A phenylalanine on a helix of the DinB-like domain-containing protein from Algoriphagus stands out at this site, with side chains from two helices and a loop of the starting minibinder gathered around it.

Target: MKTLKQPKKGDYSNFFSTYLNKVSGEAYEKYILDQIDLLKELFNSKSDTWAETAYAEGKWTSKEVLGHILDTERIMAFRALCIARGEKSSLPGFDQDPYVLNARFGHVPVELLLKDFEIQRLSLISMLNILPPESLDMEGFANGNPITPRALLWIIPGHFEHHFNIFTEKY

Starting binder: MKLEEFAKEVYEVVKGELKSNEEIKKKFEKALEEFVKKEGVQNVTMEKLAAFIHKQVEENGGQGPFLNVIESEVQKLLDKLKKDN

Modelled complex:
């Protein structure tokens, strides 16, 4: 099981603390793999109606939240790679609302989204095994904020925990 | 910079994480003014401010990871508020 030390407080924007606070320890691969099972169990236990419903007016449907997770994790993994490779330019931000709107996730079967999530998580572990360990603390920028690959890697399971808690509490 | 102006400027930086709604805008601005008054301007840290903003976004139905928030823009506003108070 691959382990990963937590980032230092100065390695990420304070606006990401809510995600970093939802993860602890160094058992990174366990987080990444366990969350695949958590997501599959949740969505497989629910109807198509649940997946296509929001818990309140103006909120994303459950399926749109899943799609947002997919998009976010792919972008965070890309940022981690670029910065680990020495990219010094500020990587672009993205506006999550237009992404969800343009993706039309409601037209995608849940099983394809779940399969993509699993593939992305396995690819993430593979990428981490290839990255030189010293590159994890390379200093870079995303959307004008300083950040390290180590922080980006831990934001992935932390952001998942944020949304998973919302699934269980509100949806 | 006045506290009312600070709250409006911070809203403009973080509004992508909130519903586009005048009622939510006014609630956010008022809540932020009250937070700063309660903490005391000179006692507000970026860490406390970010935590407050996260809480407000969650309470008003935001779902985003603050991907479009540039912390240095919020810090500049906080520095300006502290300088003038």

That residue is target Phe15. The binder meets it with helices 3 and 4 and their connecting loop, residues 63 to 70 of which also reach neighbouring parts of the target. All structures and effects here come from comparing computed models, not from measurement. Each variant carries substitutions in the binder and is judged against the parent, the best design so far.

## Position 60

What does p.Asn60Glu do in helix 3? The prediction is essentially unchanged, and the parent stays. Both side chains only graze target Lys59, so the new negative charge finds no salt bridge.

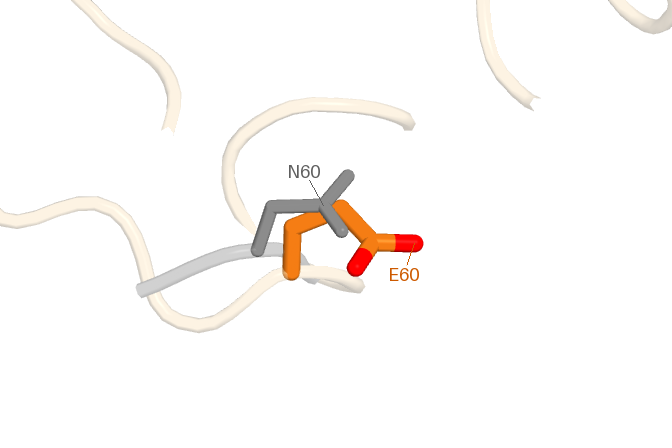
Close-up of p.Asn60Glu, with the old side chain gray and the new one orange; target residues, otherwise blue, are too distant to be drawn. Throughout, dashed lines are the polar contacts of just the one model drawn; only those that persist from model to model count as bonds in the text.

## Positions 54 and 63

How do p.His54Phe in helix 3 and p.Gln63His in the loop fare together? They give a predicted gain and are carried forward. Binder His54 hydrogen-bonds to the backbone of target Phe15, whereas Phe54 lies against target Thr18, Tyr19 and His162, a ring-rich patch that plausibly suits a nonpolar ring. Binder His63 keeps target Trp60 and adds Lys59, giving up hydrogen bonds to His163 and Tyr171. Neither substitution can be credited alone.

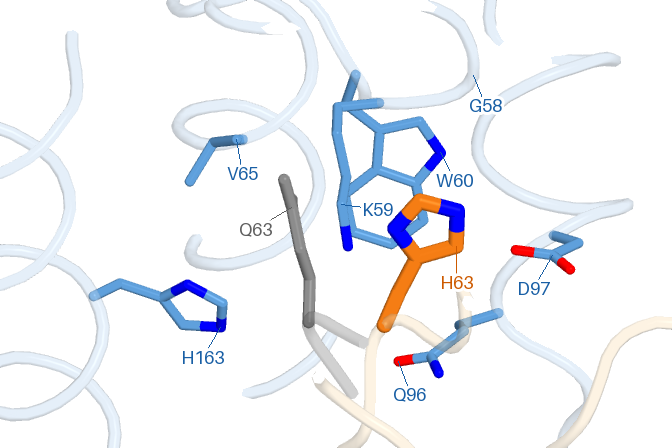
Close-up of p.Gln63His near target Lys59, Trp60, Gln96 and His163.

## Positions 29, 56 and 64

What follows from p.Glu29Leu in helix 2, p.Gln56Lys in helix 3 and p.Gly64Pro in the loop? A predicted gain makes this the new parent. Positions 29 and 56 have no lasting target contact before or after. Binder Pro64 keeps glycine's backbone hydrogen bond to target Gln96 and adds packing against His162, His163 and Ile166. Nearby, binder Phe66 trades target Phe15 for Phe16, Tyr19 and Thr72. Proline may steady the loop, though its effect is not isolated.

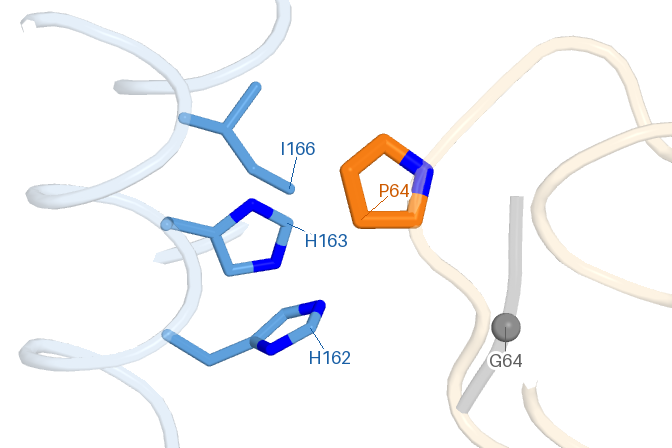
Close-up of p.Gly64Pro beside target His162, His163 and Ile166, with the old binder overlaid on the new pose.

## Positions 59 and 66

What about p.Glu59Trp in helix 3 with p.Phe66Glu in the loop? The pair brings a predicted loss. Binder Phe66 nestles among target Phe16, Tyr19, Thr72, Met76, Phe94, Ile155 and His159, while glutamate retains only Phe16. A charge probably suits this largely nonpolar pocket poorly, although Trp59, which loses a faint contact with target Lys59, may contribute.

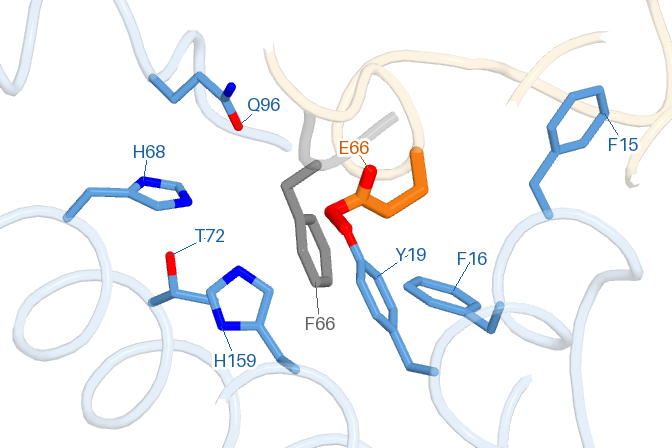
Close-up of p.Phe66Glu among target Phe16, Tyr19, Thr72 and His159.

## Glycine at 65

How does the loop respond to p.Pro65Gly? The predicted loss is large. The backbone hydrogen bond to target Tyr19 disappears, and binder Pro64 lets go of target Gln96, His163 and Ile166. Proline's ring restricts the backbone, so it may be holding its neighbour in place.

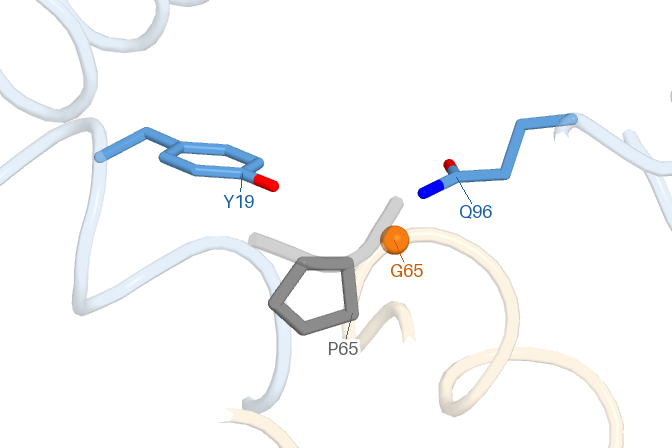
Close-up of p.Pro65Gly with target Tyr19 and Gln96.

## Tyrosine at 70

What does a bigger loop side chain, p.Ile70Tyr, bring? It brings a predicted loss. Isoleucine only brushes target Asn143, Gly144 and Asn145, and tyrosine only brushes Phe15. The cost may lie elsewhere, as binder Pro64 loses target His163 and Ile166, and binder Pro65 its bond to target Tyr19.

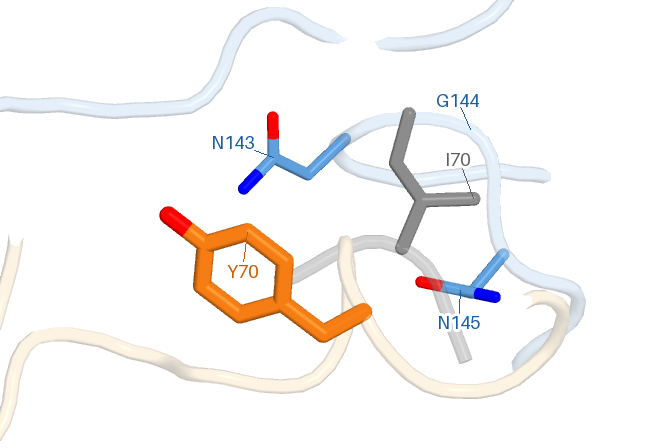
Close-up of p.Ile70Tyr near target Asn143, Gly144 and Asn145.

## Position 61

Does p.Gly61Asn in helix 3 matter? It yields a predicted gain, and the variant becomes the parent. Neither residue holds a steady target contact, but binder His63 acquires a hydrogen bond to target Gln96, suggesting an indirect effect on the loop.

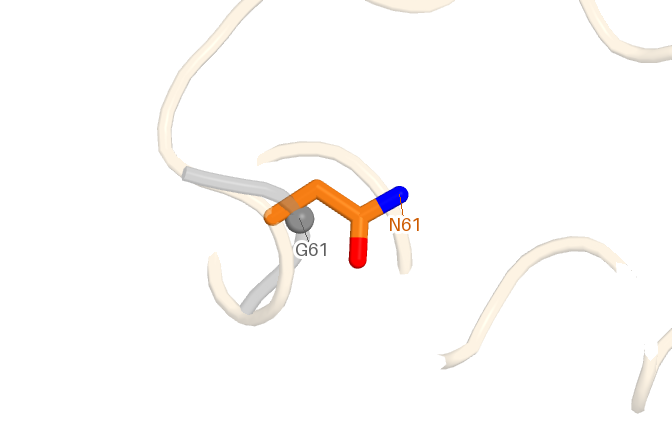
Close-up of p.Gly61Asn, with no target residue near enough to draw.

## Positions 26, 65 and 68

What happens when p.Lys26Glu in helix 2 joins p.Pro65Val and p.Asn68Asp in the loop? The result is a predicted loss. Position 26 stays clear of the target. Binder Val65 keeps the bond to target Tyr19 and adds packing, while binder Asp68 loses the bond to target Phe94's backbone and gains one to Asn145. Binder His63 and Pro64 both lose hydrogen bonds to target Gln96, which may outweigh the additions.

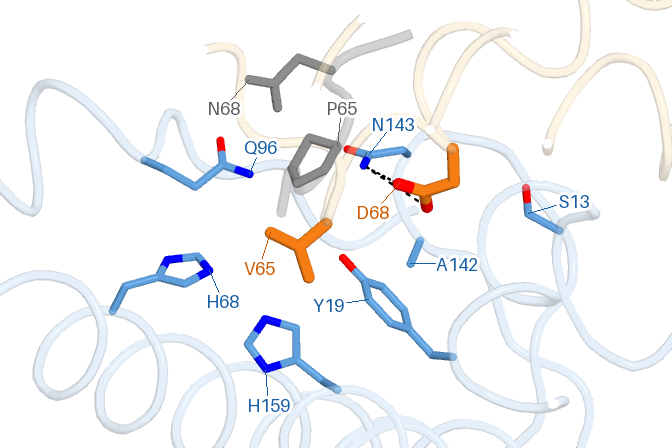
Close-up of p.Pro65Val and p.Asn68Asp near target Tyr19, Gln96 and Asn143, with the old binder overlaid on the new pose.

## Valine at 65

And p.Pro65Val alone? A large loss is predicted. Valine rests against target Phe16 and Tyr19 without proline's backbone hydrogen bond. The binder shifts, and its Pro64 parts from target Tyr19 and Gln96, consistent with Pro65 shaping the loop.

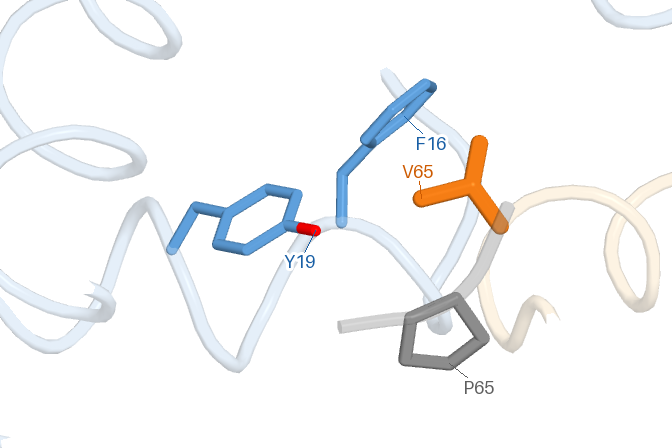
Close-up of p.Pro65Val beside target Phe16 and Tyr19, with the old binder overlaid on the new pose.

## Positions 60, 65 and 73

How does p.Pro65Val fare with p.Asn60Asp in helix 3 and p.Glu73Lys in helix 4? This variant shows a large predicted loss. Binder Asp60 gains a backbone hydrogen bond to target Lys59, and position 73 stays out of contact. The binder sits differently, with Val65 against target Phe94 and Gln96 and the Tyr19 bond gone. Losing the proline is probably explanation enough.

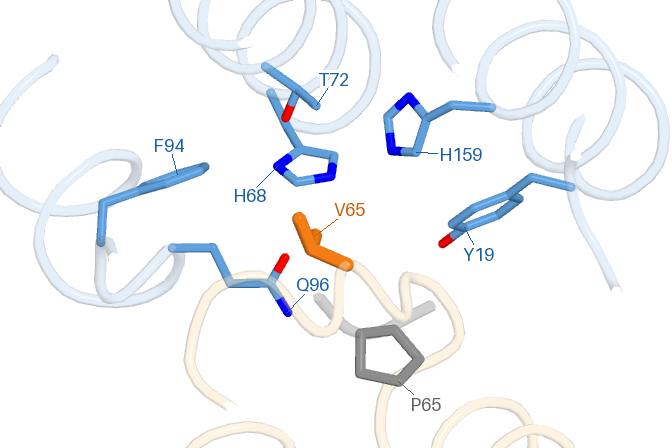
Close-up of p.Pro65Val among target Tyr19, Phe94 and Gln96.

## Positions 37, 65 and 68

What if p.Lys37Glu in helix 2 accompanies p.Pro65Val and p.Asn68Asp? A predicted loss follows. Position 37 makes no lasting contact, and the loop behaves as in the p.Lys26Glu combination, again losing bonds to target Gln96 and Phe94. That points to the shared loop substitutions.

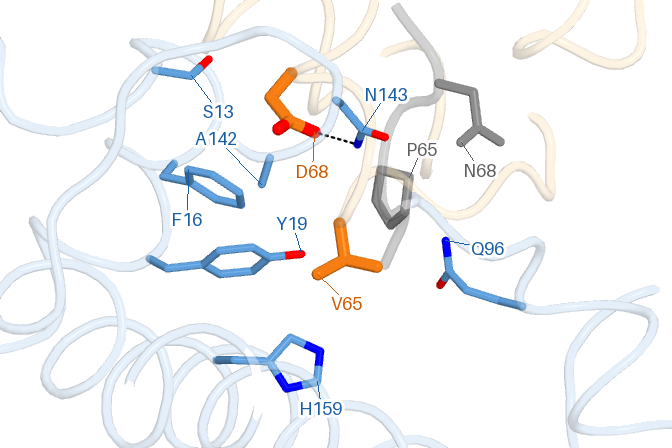
Close-up of p.Pro65Val and p.Asn68Asp near target Phe16, Tyr19 and Asn143, with the old binder overlaid on the new pose.

## Aspartate at 68

What does p.Asn68Asp do by itself? It causes a large predicted loss. Aspartate keeps hydrogen bonds to target Phe94 and Asn143 and adds a salt bridge to Arg79, while binder Pro64 loses target Tyr19. These contacts do not explain so large a drop. Nor do effects simply add, since the variants combining Asp68 with Val65 lose less than either substitution alone.

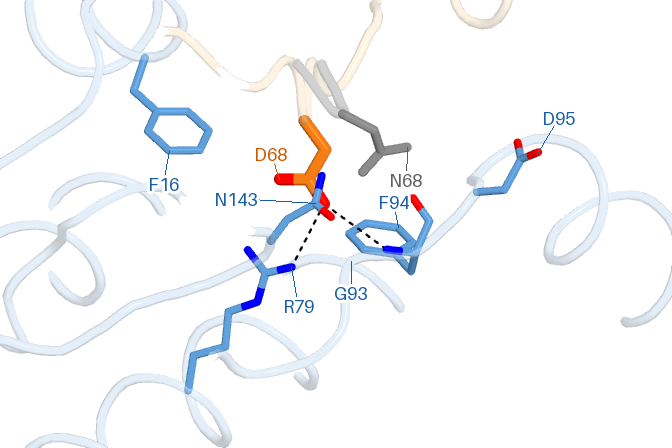
Close-up of p.Asn68Asp with target Arg79, Phe94 and Asn143.

## Tyrosine at 70 with Asn61

How does p.Ile70Tyr behave now that the parent carries Asn61? The prediction is again a loss. Tyrosine leaves isoleucine's faint contacts to settle against target Phe15, but hydrogen bonds vanish between binder Glu58 and target His162, and between binder His63 and target Gln96 and Asp97. Accommodating the ring may disturb the loop's other end.

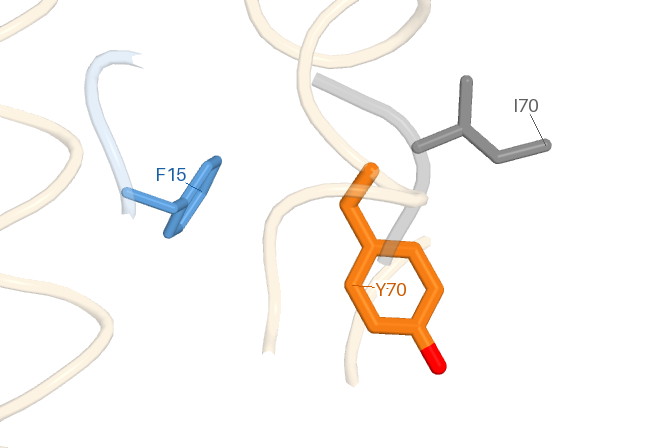
Close-up of p.Ile70Tyr beside target Phe15, with the old binder overlaid on the new pose.

## Tyrosine at 68

What comes of p.Asn68Tyr in the loop? The outcome is a large predicted loss. Tyrosine leans on target Asn143 and Asn145 but lacks asparagine's hydrogen bonds to Phe94 and Asn143, and binder Pro65 loses its bond to target Tyr19. Together with the aspartate result, this suggests a preference for a small, neutral amide.

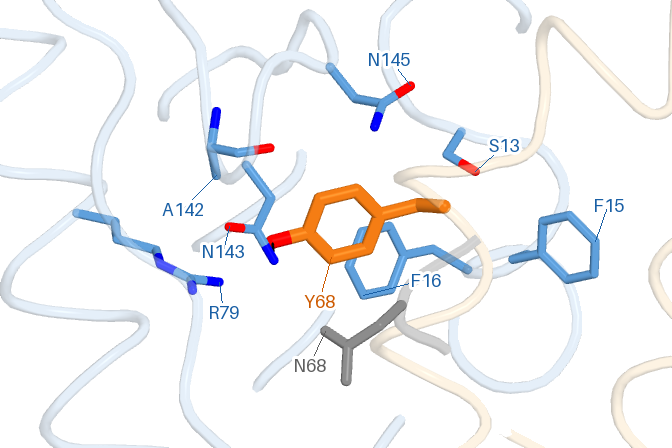
Close-up of p.Asn68Tyr near target Arg79, Asn143 and Asn145.

## Positions 47 and 50

How does helix 3 take p.Glu47Leu and p.Ala50Leu? There is a large predicted loss, and the binder cannot be placed reliably. In the parent, Glu47 forms a salt bridge with target Lys9, and Ala50 fits against target Asn14 and Phe15. Lost charge pairing or crowding could be responsible.

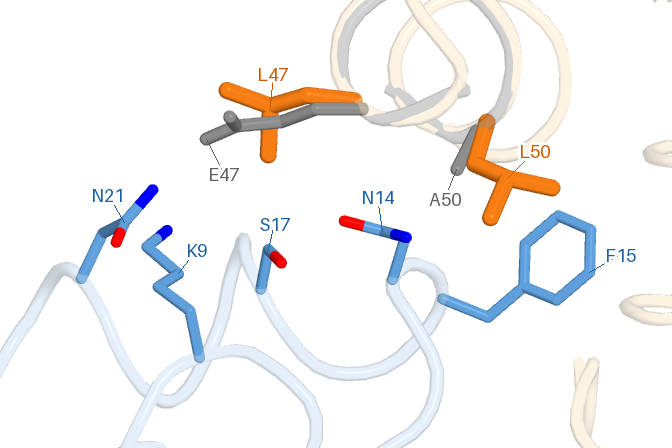
Close-up of p.Glu47Leu and p.Ala50Leu near target Lys9, Asn14 and Phe15, with the variant overlaid on the parent's pose.

## Positions 46, 54 and 67

What results from p.Met46Tyr and p.Phe54Tyr in helix 3 plus p.Leu67Asp in the loop? The predicted loss is large, with no trustworthy arrangement of the complex. The parent's Met46 skims target Asn14 and Phe15, its Phe54 meets target Thr18 and Tyr19, and its Leu67 covers target Phe15. A charge beside that ring may be costly, but the substitutions cannot be separated.

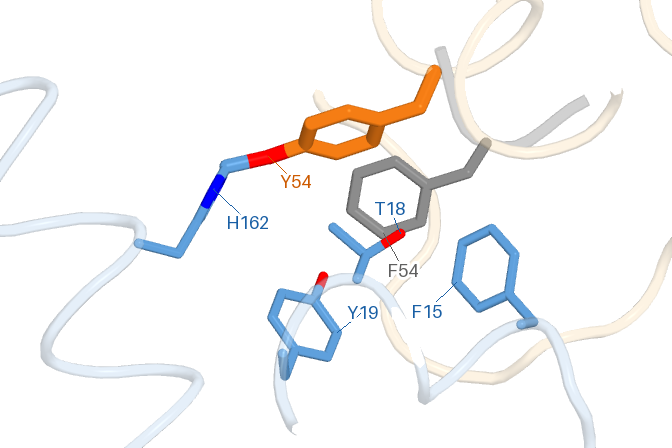
Close-up of p.Phe54Tyr with target Phe15, Thr18, Tyr19 and His162.

## Positions 66, 69 and 71

Where do p.Phe66Tyr and p.Val69Met in the loop and p.Glu71Lys in helix 4 lead? They lead to a large predicted loss, leaving the binder's placement uncertain. The variant adds a hydroxyl to the pocket-filling ring, lengthens a side chain lying on target Phe15, and reverses the charge of one hydrogen-bonded to target Ser13 and Asn14. Any of these could contribute.

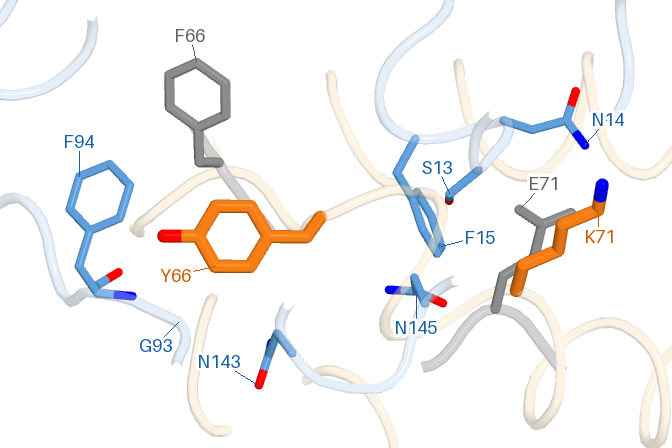
Close-up of p.Phe66Tyr and p.Glu71Lys near target Ser13, Asn14, Phe15 and Phe94, with the variant overlaid on the parent's pose.

## Glutamine at 70

What does p.Ile70Gln change in the loop? The prediction holds about level, so the parent stays. Like isoleucine, glutamine just skirts target Asn143, Gly144 and Asn145. The position apparently accepts a flexible polar side chain more readily than tyrosine's ring.

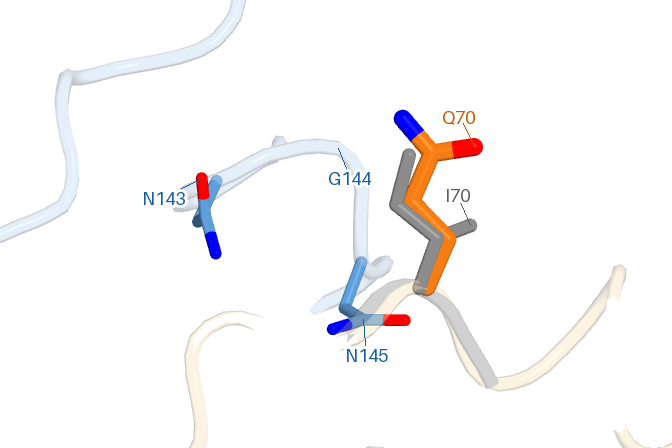
Close-up of p.Ile70Gln beside target Asn143, Gly144 and Asn145.

## What the target wants

The best design carries p.Glu29Leu, p.His54Phe, p.Gln56Lys, p.Gly61Asn, p.Gln63His and p.Gly64Pro. It shows a large predicted gain over the start, with a confidently modelled interface.

Final binder: MKLEEFAKEVYEVVKGELKSNEEIKKKFLKALEEFVKKEGVQNVTMEKLAAFIFKKVEENNGHPPFLNVIESEVQKLLDKLKKDN

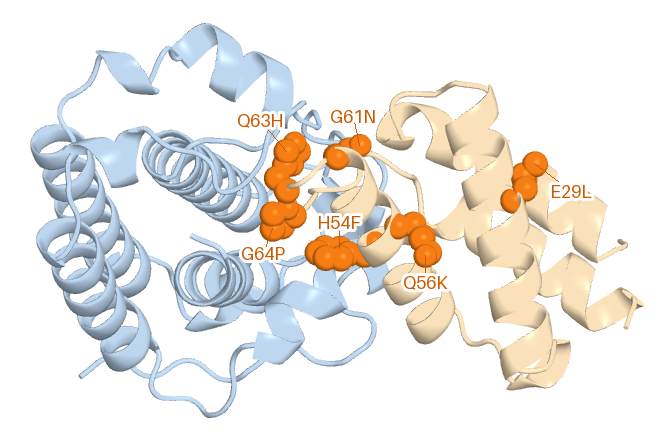
The whole final complex, with the target pale blue, the binder pale orange and side chains that differ from the start as orange spheres.

The predictions favor a binder loop with Pro64 against target His162, His163 and Ile166, Pro65 bonded through its backbone to target Tyr19, Phe66 in the nonpolar pocket, and a neutral Asn68 linking target Phe94 and Asn143. They also favor binder Phe54 and His63, tested as a pair, and Asn61, which seems to act indirectly.

Around target Phe15, the favored binder keeps nonpolar Ala50, Ile53, Leu67 and Val69. Its acidic Glu47 pairs with target Lys9, and its Glu71 bonds to target Ser13 and Asn14. Support for these residues and for Phe66 comes from modelled contacts or combined substitutions only.

The predictions argue against glycine or valine at binder position 65, aspartate or tyrosine at 68, and tyrosine at 70. Less certainly, they discourage charge at 66 or 67 and leucines at 47 and 50. Overall, they favor preserving the loop's shape and hydrogen bonds over adding contacts at their expense.